Interviewer: A lone arginine sits among the lysines, glutamates and nonpolar residues of a helical site on our target, the manganese transport regulator from Bacillota. The binder is a nanobody.

The target sequence is MKIYASGEDYLEAILMLQKKNGMVRSIDLARHMEVSKPSVSHAVKTLREGGFLTMDEDYCLHLTEVGREVAEKIYERHRFFTEQLVASGVDLETAEQEACRMEHAISEDSFQKLKEKVHGTD

The starting nanobody is DVQLQESGGGLVQAGGSLRLSCAASGSIDDFLLIGWWRQAPGKEREFVARILQSGIIQLADSVKGRFTISIDSAENTLALQMNRLKPEDTAVYYCFAKYYGGYWGQGTQVTVSS

Predicted starting complex, target first:
């Protein structure tokens, strides 16, 4: 299953690129995600129609409030799974690759319960 | 963009101590992980010590009990206190931080004479 092309992957990538560089265009996404320009164009159109993303007059992409909420949740899962794998002895590169797959496979409810158990909040 | 600058390296006798510092241009409290790696001549870069976002500290077995890693939030710096140094600790020491991307410092030389 190709998790990289899911709408969640695109929203997370836009969030990360925005925080890193401030401005995000479709070419930055294509480069970052290692996907074709037509694939990015299709995903961007779908996400804009869904209300997750907007494009301004300079062709820069902006997360809507709803899009940001999704991206932040996926990014939180990414960081959590990466950290747990590294804490368990997995090398960082492998941990990030595996976290990238895991972050989409878990429901928000399951993730919150797992996070609570790991943090030992009783 | 995050920039990291190491300091505190030098020449020290075996059994001695040295303190390395790493100054960060971005907030050091936002990392996923931050730490120290080292590379001896002719060897691959190896993990030394790191702090995870959760506060978990990990140390390589070869430095446990001798090295201490800490963050000074007021100075926005990462520190590595190295005690009871051995000749095999001789290496270039690199600061590494993982935020949204991975960032390496330029490295600082530590040489431990016998």
């Amino acid at each position: 299953m190709k998790i990289y092309a899911s709408g969640e992957d695109y929203l997370e990538a836009i969030l990360m690129l925005q925080k890193k560089n401030g401005m995000v265009r479709s070419i930055d996404l294509a480069r970052h995600m290692e996907v074709s320009k037509p694939s990015v164009s299709h995903a961007v159109k779908t996400l804009r129609e869904g209300g997750f993303l907007t494009m301004d007059e300079d062709y820069c992409l902006h997360l809507t409030e709803v899009g940001r909420e999704v991206a932040e949740k996926i990014y939180e899962r990414h960081r959590f799974f990466t950290e747990q794998l590294v804490a368990s002895g997995v090398d960082l590169e492998t941990a990030e690759q595996e976290a990238c797959r895991m972050e989409h496979a878990i429901s928000e409810d399951s993730f919150q319960k797992l996070k609570e158990k790991v943090h030992g909040t009783d | 963009d995050v920039q990291l600058q190491e300091s505190g390296g030098g020449l020290v006798q075996a059994g001695g101590s040295l303190r390395l510092s790493c100054a960060a241009s971005g907030s050091i409290d936002d990392f996923l992980l931050i730490g120290w790696w080292r590379q001896a001549p002719g060897k691959e870069r190896e993990f030394v010590a790191r702090i995870l976002q959760s506060g978990i500290i990990q140390l390589a077995d070869s430095v446990k009990g001798r090295f201490t890693i800490s963050i000074d939030s007021a100075e926005n710096t990462l520190a590595l206190q190295m005690n009871r140094l051995k000749p095999e600790d001789t290496a270039v020491y690199y600061c590494f931080a993982k935020y949204y991307g991975g960032y390496w410092g330029q490295g600082t030389q530590v040489t431990v004479s016998s």

How should we read the mutants?

Designer: Every structure and effect comes from computation, with nothing measured experimentally. Each mutant is made from the incumbent, the best nanobody so far, and compared with it. Numbering runs sequentially along each chain, without an antibody scheme.

Interviewer: What does p.Leu33Arg do in CDR1?

Designer: It is predicted to be strongly deleterious. Leu33 rests against target Leu92, and the mutant cannot be placed reliably. A charge probably suits that nonpolar neighbour poorly.

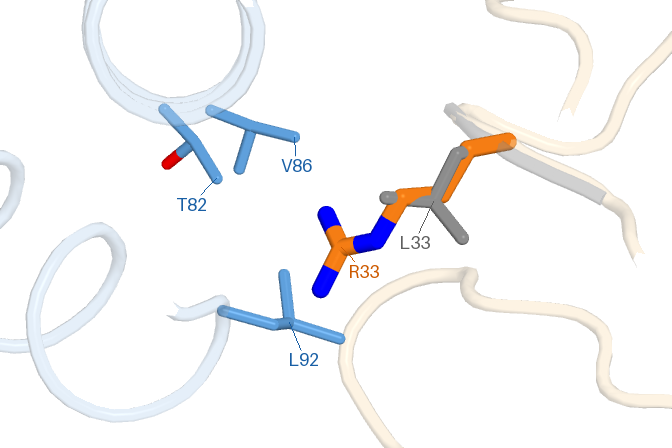
Binder p.Leu33Arg, with the old side chain gray, the new one orange, and target Thr82, Val86 and Leu92 blue. These views use one predicted model apiece and draw its polar contacts as dashes; the discussion ignores those that don't recur across predictions.

Interviewer: And p.Leu32Tyr in CDR1 with p.Leu52Phe in CDR2?

Designer: Together they are predicted to weaken binding. Tyr32 keeps target Arg79 and Thr82, trading contact with Glu83 for a hydrogen bond to Glu96. Phe52 keeps target Glu83 and Val86 but loses Ala87. Binder Asp30 and Ser54 lose backbone hydrogen bonds, and neither mutation can be blamed alone.

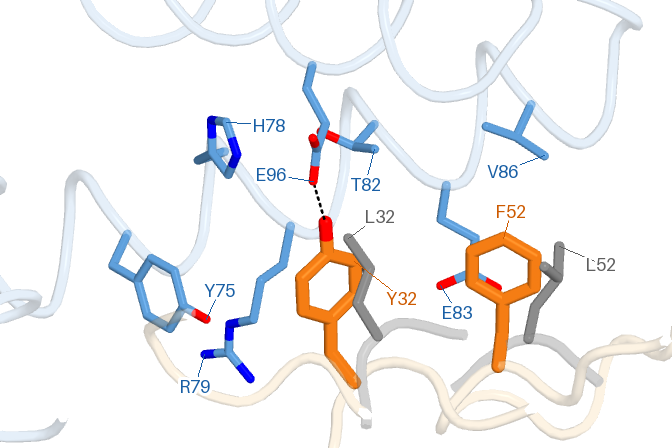
Binder p.Leu32Tyr and p.Leu52Phe with target Arg79, Thr82, Glu83, Val86 and Glu96.

Interviewer: What about p.Leu52Asn?

Designer: Binding is predicted to weaken greatly. Leu52 lies against target Glu83, Val86 and Ala87, whereas asparagine yields no dependable arrangement. This largely nonpolar patch seems to need a hydrophobic partner.

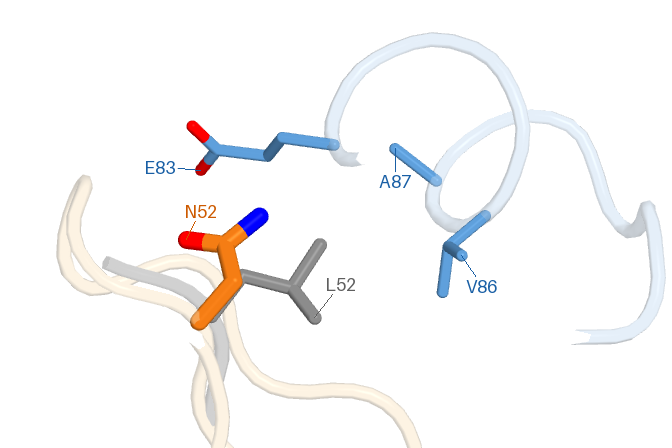
Binder p.Leu52Asn beside target Glu83, Val86 and Ala87.

Interviewer: How does p.Ile56Arg fare in CDR2?

Designer: It is predicted to be deleterious. Ile56 only grazes target Ala87, and the mutant's placement is uncertain, so the contacts offer no explanation.

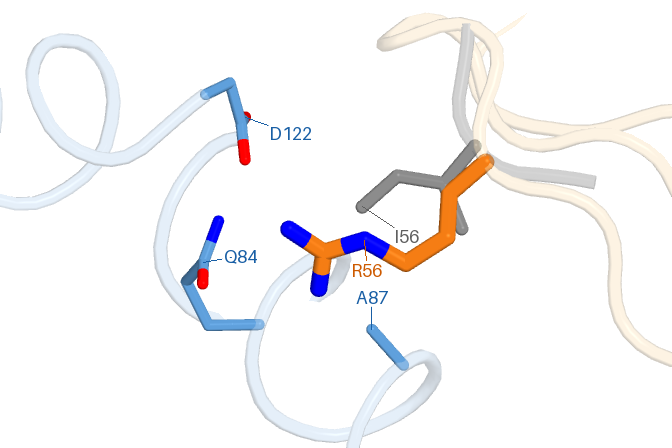
Binder p.Ile56Arg with target Gln84, Ala87 and Asp122.

Interviewer: And p.Tyr100Asp in CDR3?

Designer: This one is predicted to be beneficial and becomes the incumbent. Tyr100 leans on target Lys19 and Tyr75, while Asp100 meets target His32 and Lys20, forming a salt bridge with the lysine. Binder Asp1 also pairs with that lysine, and binder Lys98 gains packing against target Leu92 and Glu96. Complementary charge plausibly drives the gain.

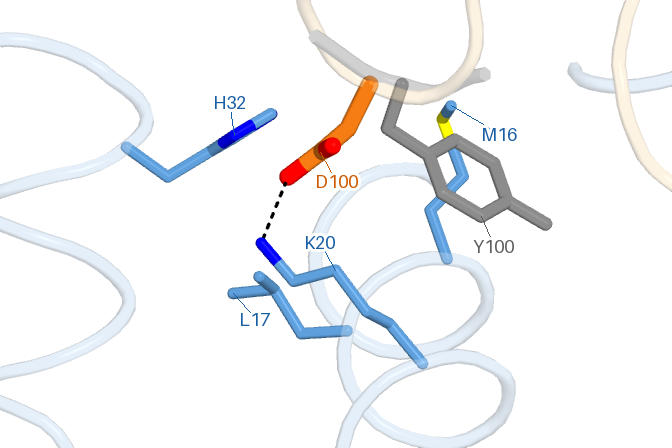
Binder p.Tyr100Asp with target Met16, Leu17, Lys20 and His32.

Interviewer: What of p.Ser54Phe with p.Gln58Met, both in CDR2?

Designer: The pair is predicted to weaken binding sharply. Ser54 hydrogen-bonds to target Glu83, and Gln58 to the backbone of target Val86. Neither new side chain can donate such bonds, which may be why no credible complex emerges, though their effects are inseparable.

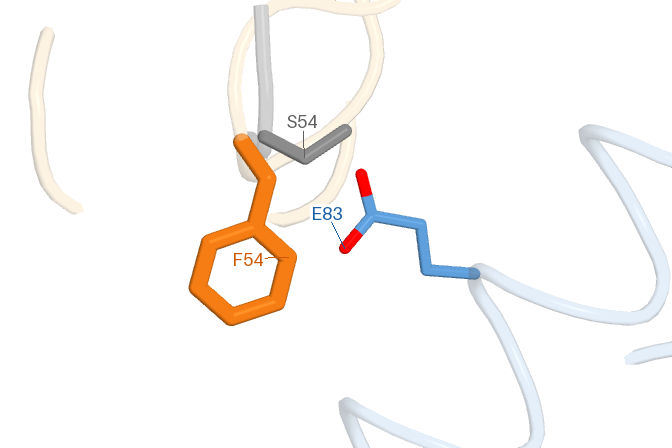
Binder p.Ser54Phe beside target Glu83.

Interviewer: What happens with p.Leu33Ala?

Designer: The predicted effect is deleterious. Leucine reaches target Leu92, but alanine, presumably too short, makes no consistent contact.

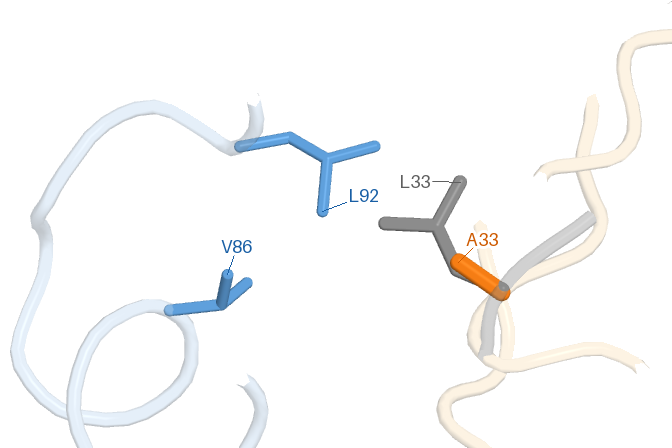
Binder p.Leu33Ala with target Val86 and Leu92.

Interviewer: And p.Leu52Asn combined with p.Tyr99Ile in CDR3?

Designer: That is predicted to be highly deleterious. In the incumbent, Leu52 covers its patch, while Tyr99 touches target Met16 and Lys20 and hydrogen-bonds to the Met16 backbone. The mutant has no trustworthy placement. Asn52 alone is damaging in the starting design, so Ile99's share is unknown.

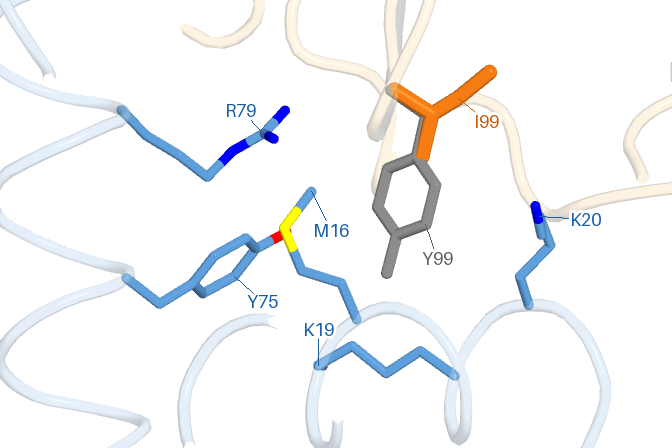
Binder p.Tyr99Ile with target Met16, Lys19, Lys20, Tyr75 and Arg79.

Interviewer: How about p.Asp30Pro in CDR1 with p.Phe96Tyr in CDR3?

Designer: They are predicted to weaken binding. Asp30 skims target Tyr75, Pro30 makes a backbone hydrogen bond to target Arg79, and either ring at 96 meets target Leu92. Binder Asp29 gains a salt bridge to target Lys19, but binder Asp1 and Tyr99 lose their bonds to target Lys20 and Met16, respectively. The losses may outweigh the gains.

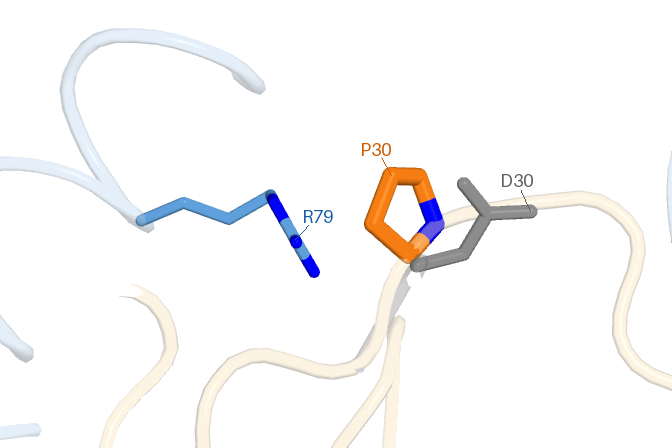
Binder p.Asp30Pro beside target Arg79.

Interviewer: What does p.Phe31Glu do in CDR1?

Designer: A large weakening is predicted. Phe31 has no stable target contact, yet with glutamate the binding geometry becomes uncertain. Contacts don't explain this; perhaps the ring supports the loop.

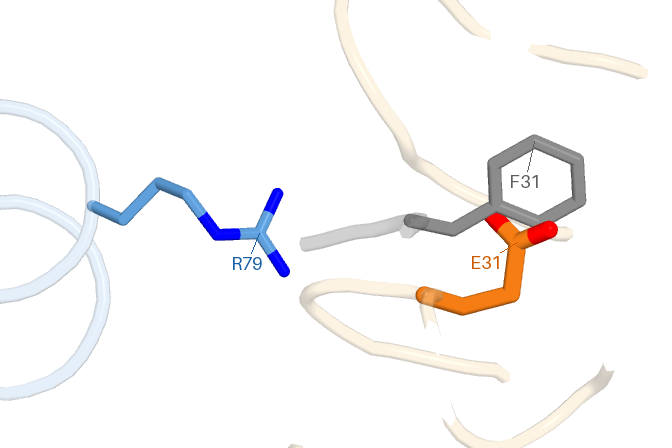
Binder p.Phe31Glu with target Arg79.

Interviewer: And p.Gln53Ser in CDR2?

Designer: It is predicted to be severely deleterious. Gln53 lies along target Arg79 and hydrogen-bonds to it. Serine bonds to target Glu83 instead, and binder Asp1 loses its salt bridge. Glutamine's reach appears to matter.

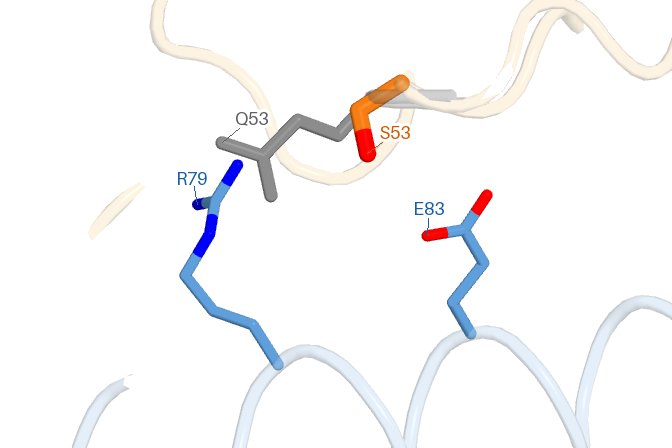
Binder p.Gln53Ser with target Arg79 and Glu83.

Interviewer: What about p.Leu52Phe alone?

Designer: It is predicted to strengthen binding and joins Asp100 in the incumbent. The ring covers the same target residues as leucine, Glu83, Val86 and Ala87, perhaps more fully. Binder Arg50 replaces Gln58 in bonding to the target's Val86 backbone, Gln58 settles against target Ala87, and binder Leu33 leaves target Leu92. This casts suspicion on Tyr32 in the earlier pair, although the background differs.

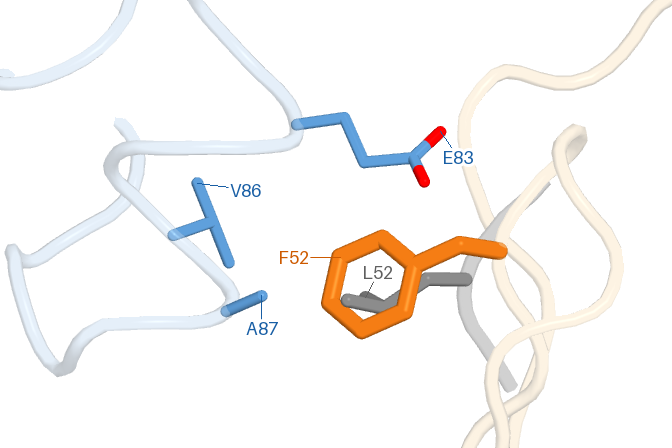
Binder p.Leu52Phe beside target Glu83, Val86 and Ala87.

Interviewer: How does p.Leu32Gly fare?

Designer: Predicted binding is far weaker. Leu32 nestles against target Arg79, Thr82 and Glu83, whereas glycine merely brushes Tyr75 and Arg79. Binder Arg50, Gln53 and Ser54 each lose a hydrogen bond, suggesting that leucine helps seat CDR2 as well.

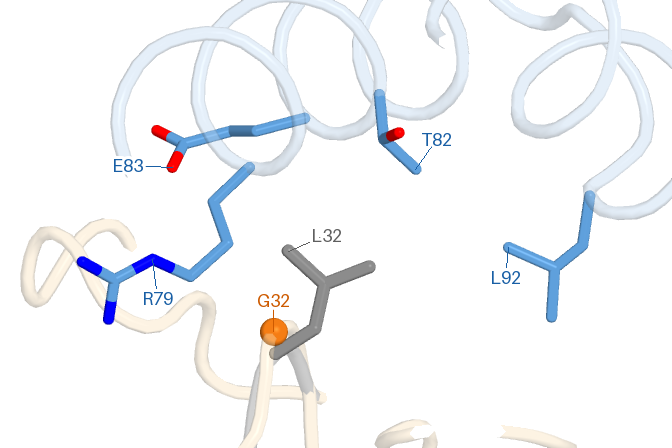
Binder p.Leu32Gly with target Arg79, Thr82, Glu83 and Leu92.

Interviewer: And p.Tyr99Asn?

Designer: That mutation is predicted to be deleterious. Asparagine hydrogen-bonds to target Arg79 but gives up tyrosine's hold on Met16 and Lys20. Binder Asp100 and Tyr103 also lose contacts with that lysine, so the ring may organize this corner.

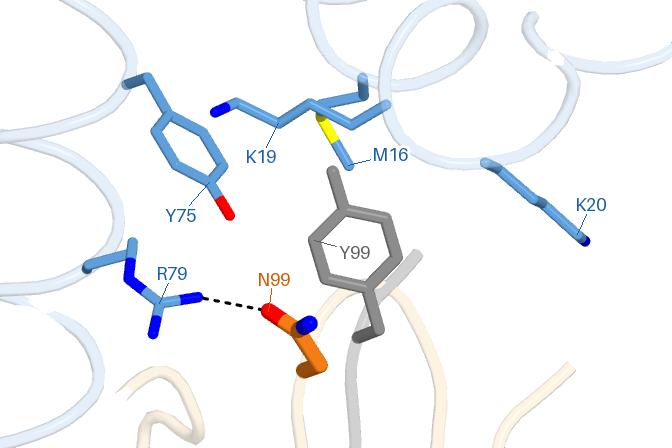
Binder p.Tyr99Asn with target Met16, Lys20 and Arg79.

Interviewer: What about p.Asp30Gln with p.Ile56Arg?

Designer: The combination is predicted to be beneficial, and both mutations enter the incumbent. Position 30 stays marginal, with glutamine skimming target Lys19 and Tyr75. Where Ile56 hardly reaches target Glu83, Arg56 hydrogen-bonds to target Gln84 and rests on Ala87. Binder Leu32 and the Ser54 backbone lose their contacts with target Glu83. Arginine's new contacts are suggestive, but it is unfavorable alone in the starting design, so the credit belongs to the pair.

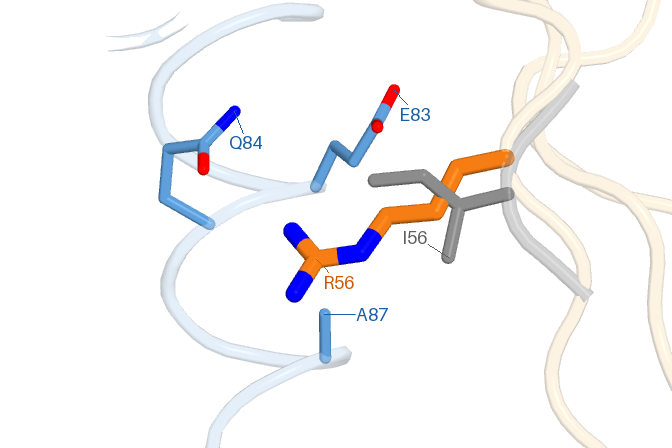
Binder p.Ile56Arg with target Glu83, Gln84 and Ala87.

Interviewer: What does p.Ser54Val do?

Designer: It is predicted to weaken binding greatly. Serine hydrogen-bonds to target Glu83, which valine scarcely contacts. The missing hydroxyl is the likely cause.

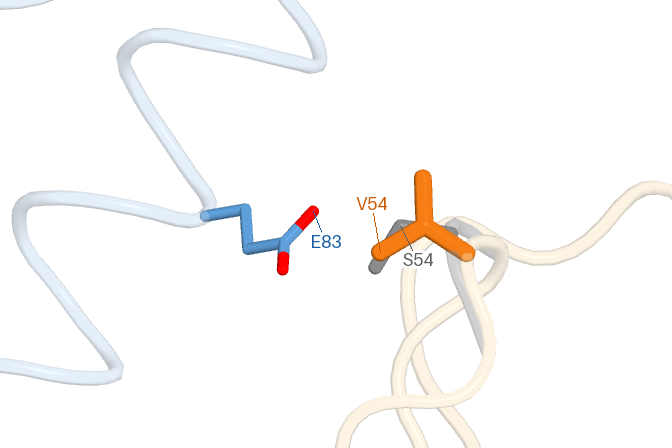
Binder p.Ser54Val beside target Glu83.

Interviewer: And p.Tyr99Asp?

Designer: Weaker binding is predicted. Aspartate abandons target Met16 and Lys20 and only grazes Arg79 and Glu96, while binder Asp1 and Asp100 lose contacts with that lysine. Like asparagine, it seems too small to replace the ring.

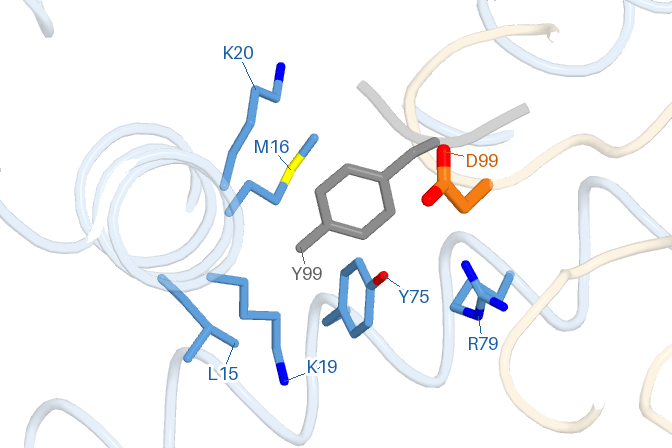
Binder p.Tyr99Asp with target Met16, Lys20 and Arg79.

Interviewer: How about p.Phe52Ile?

Designer: It is predicted to be strongly deleterious. Phenylalanine's fit against target Glu83, Val86 and Ala87 gives way to an unsettled complex. Since leucine is tolerated, shape probably matters alongside hydrophobicity: isoleucine branches closer to the backbone.

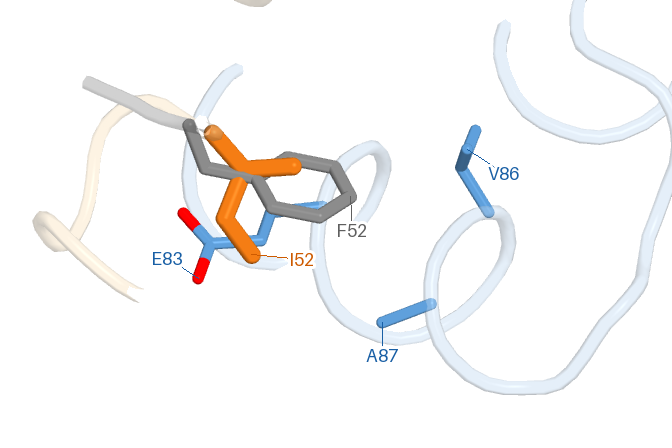
Binder p.Phe52Ile beside target Glu83, Val86 and Ala87.

Interviewer: Which design is best overall?

Designer: The one carrying p.Asp30Gln, p.Leu52Phe, p.Ile56Arg and p.Tyr100Asp. It is predicted to bind far better than the start, with a confidently modelled interface.

Its sequence is DVQLQESGGGLVQAGGSLRLSCAASGSIDQFLLIGWWRQAPGKEREFVARIFQSGRIQLADSVKGRFTISIDSAENTLALQMNRLKPEDTAVYYCFAKYDGGYWGQGTQVTVSS

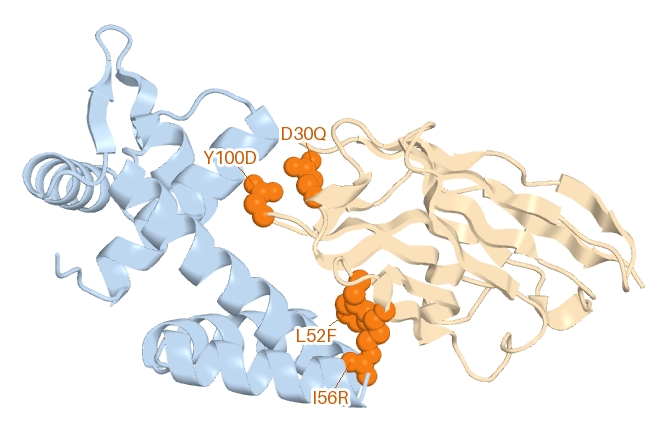
The whole final complex, with the target pale blue, the binder pale orange and the changed side chains as orange spheres.

Interviewer: So what does this target want from a binder?

Designer: The predictions favor phenylalanine at binder position 52, over target Glu83, Val86 and Ala87. Beside it they favor hydrogen bonders of the right length, Gln53 for target Arg79 and Ser54 for target Glu83. Arg56, reaching target Gln84, is favored in company with Gln30. CDR1 does best keeping its hydrophobic Phe31, Leu32 and Leu33.

Around target Lys20, the predictions favor acidic partners at binder positions 100 and 1, with tyrosine at 99 against target Met16. Binder Phe96 and Lys98 cover target Leu92 and Glu96, though neither is varied alone. The changes to avoid, by these predictions, are charge at 31 or 33, shrinking 32, 33, 53 or 99, asparagine or isoleucine at 52, and a nonpolar side chain at 54.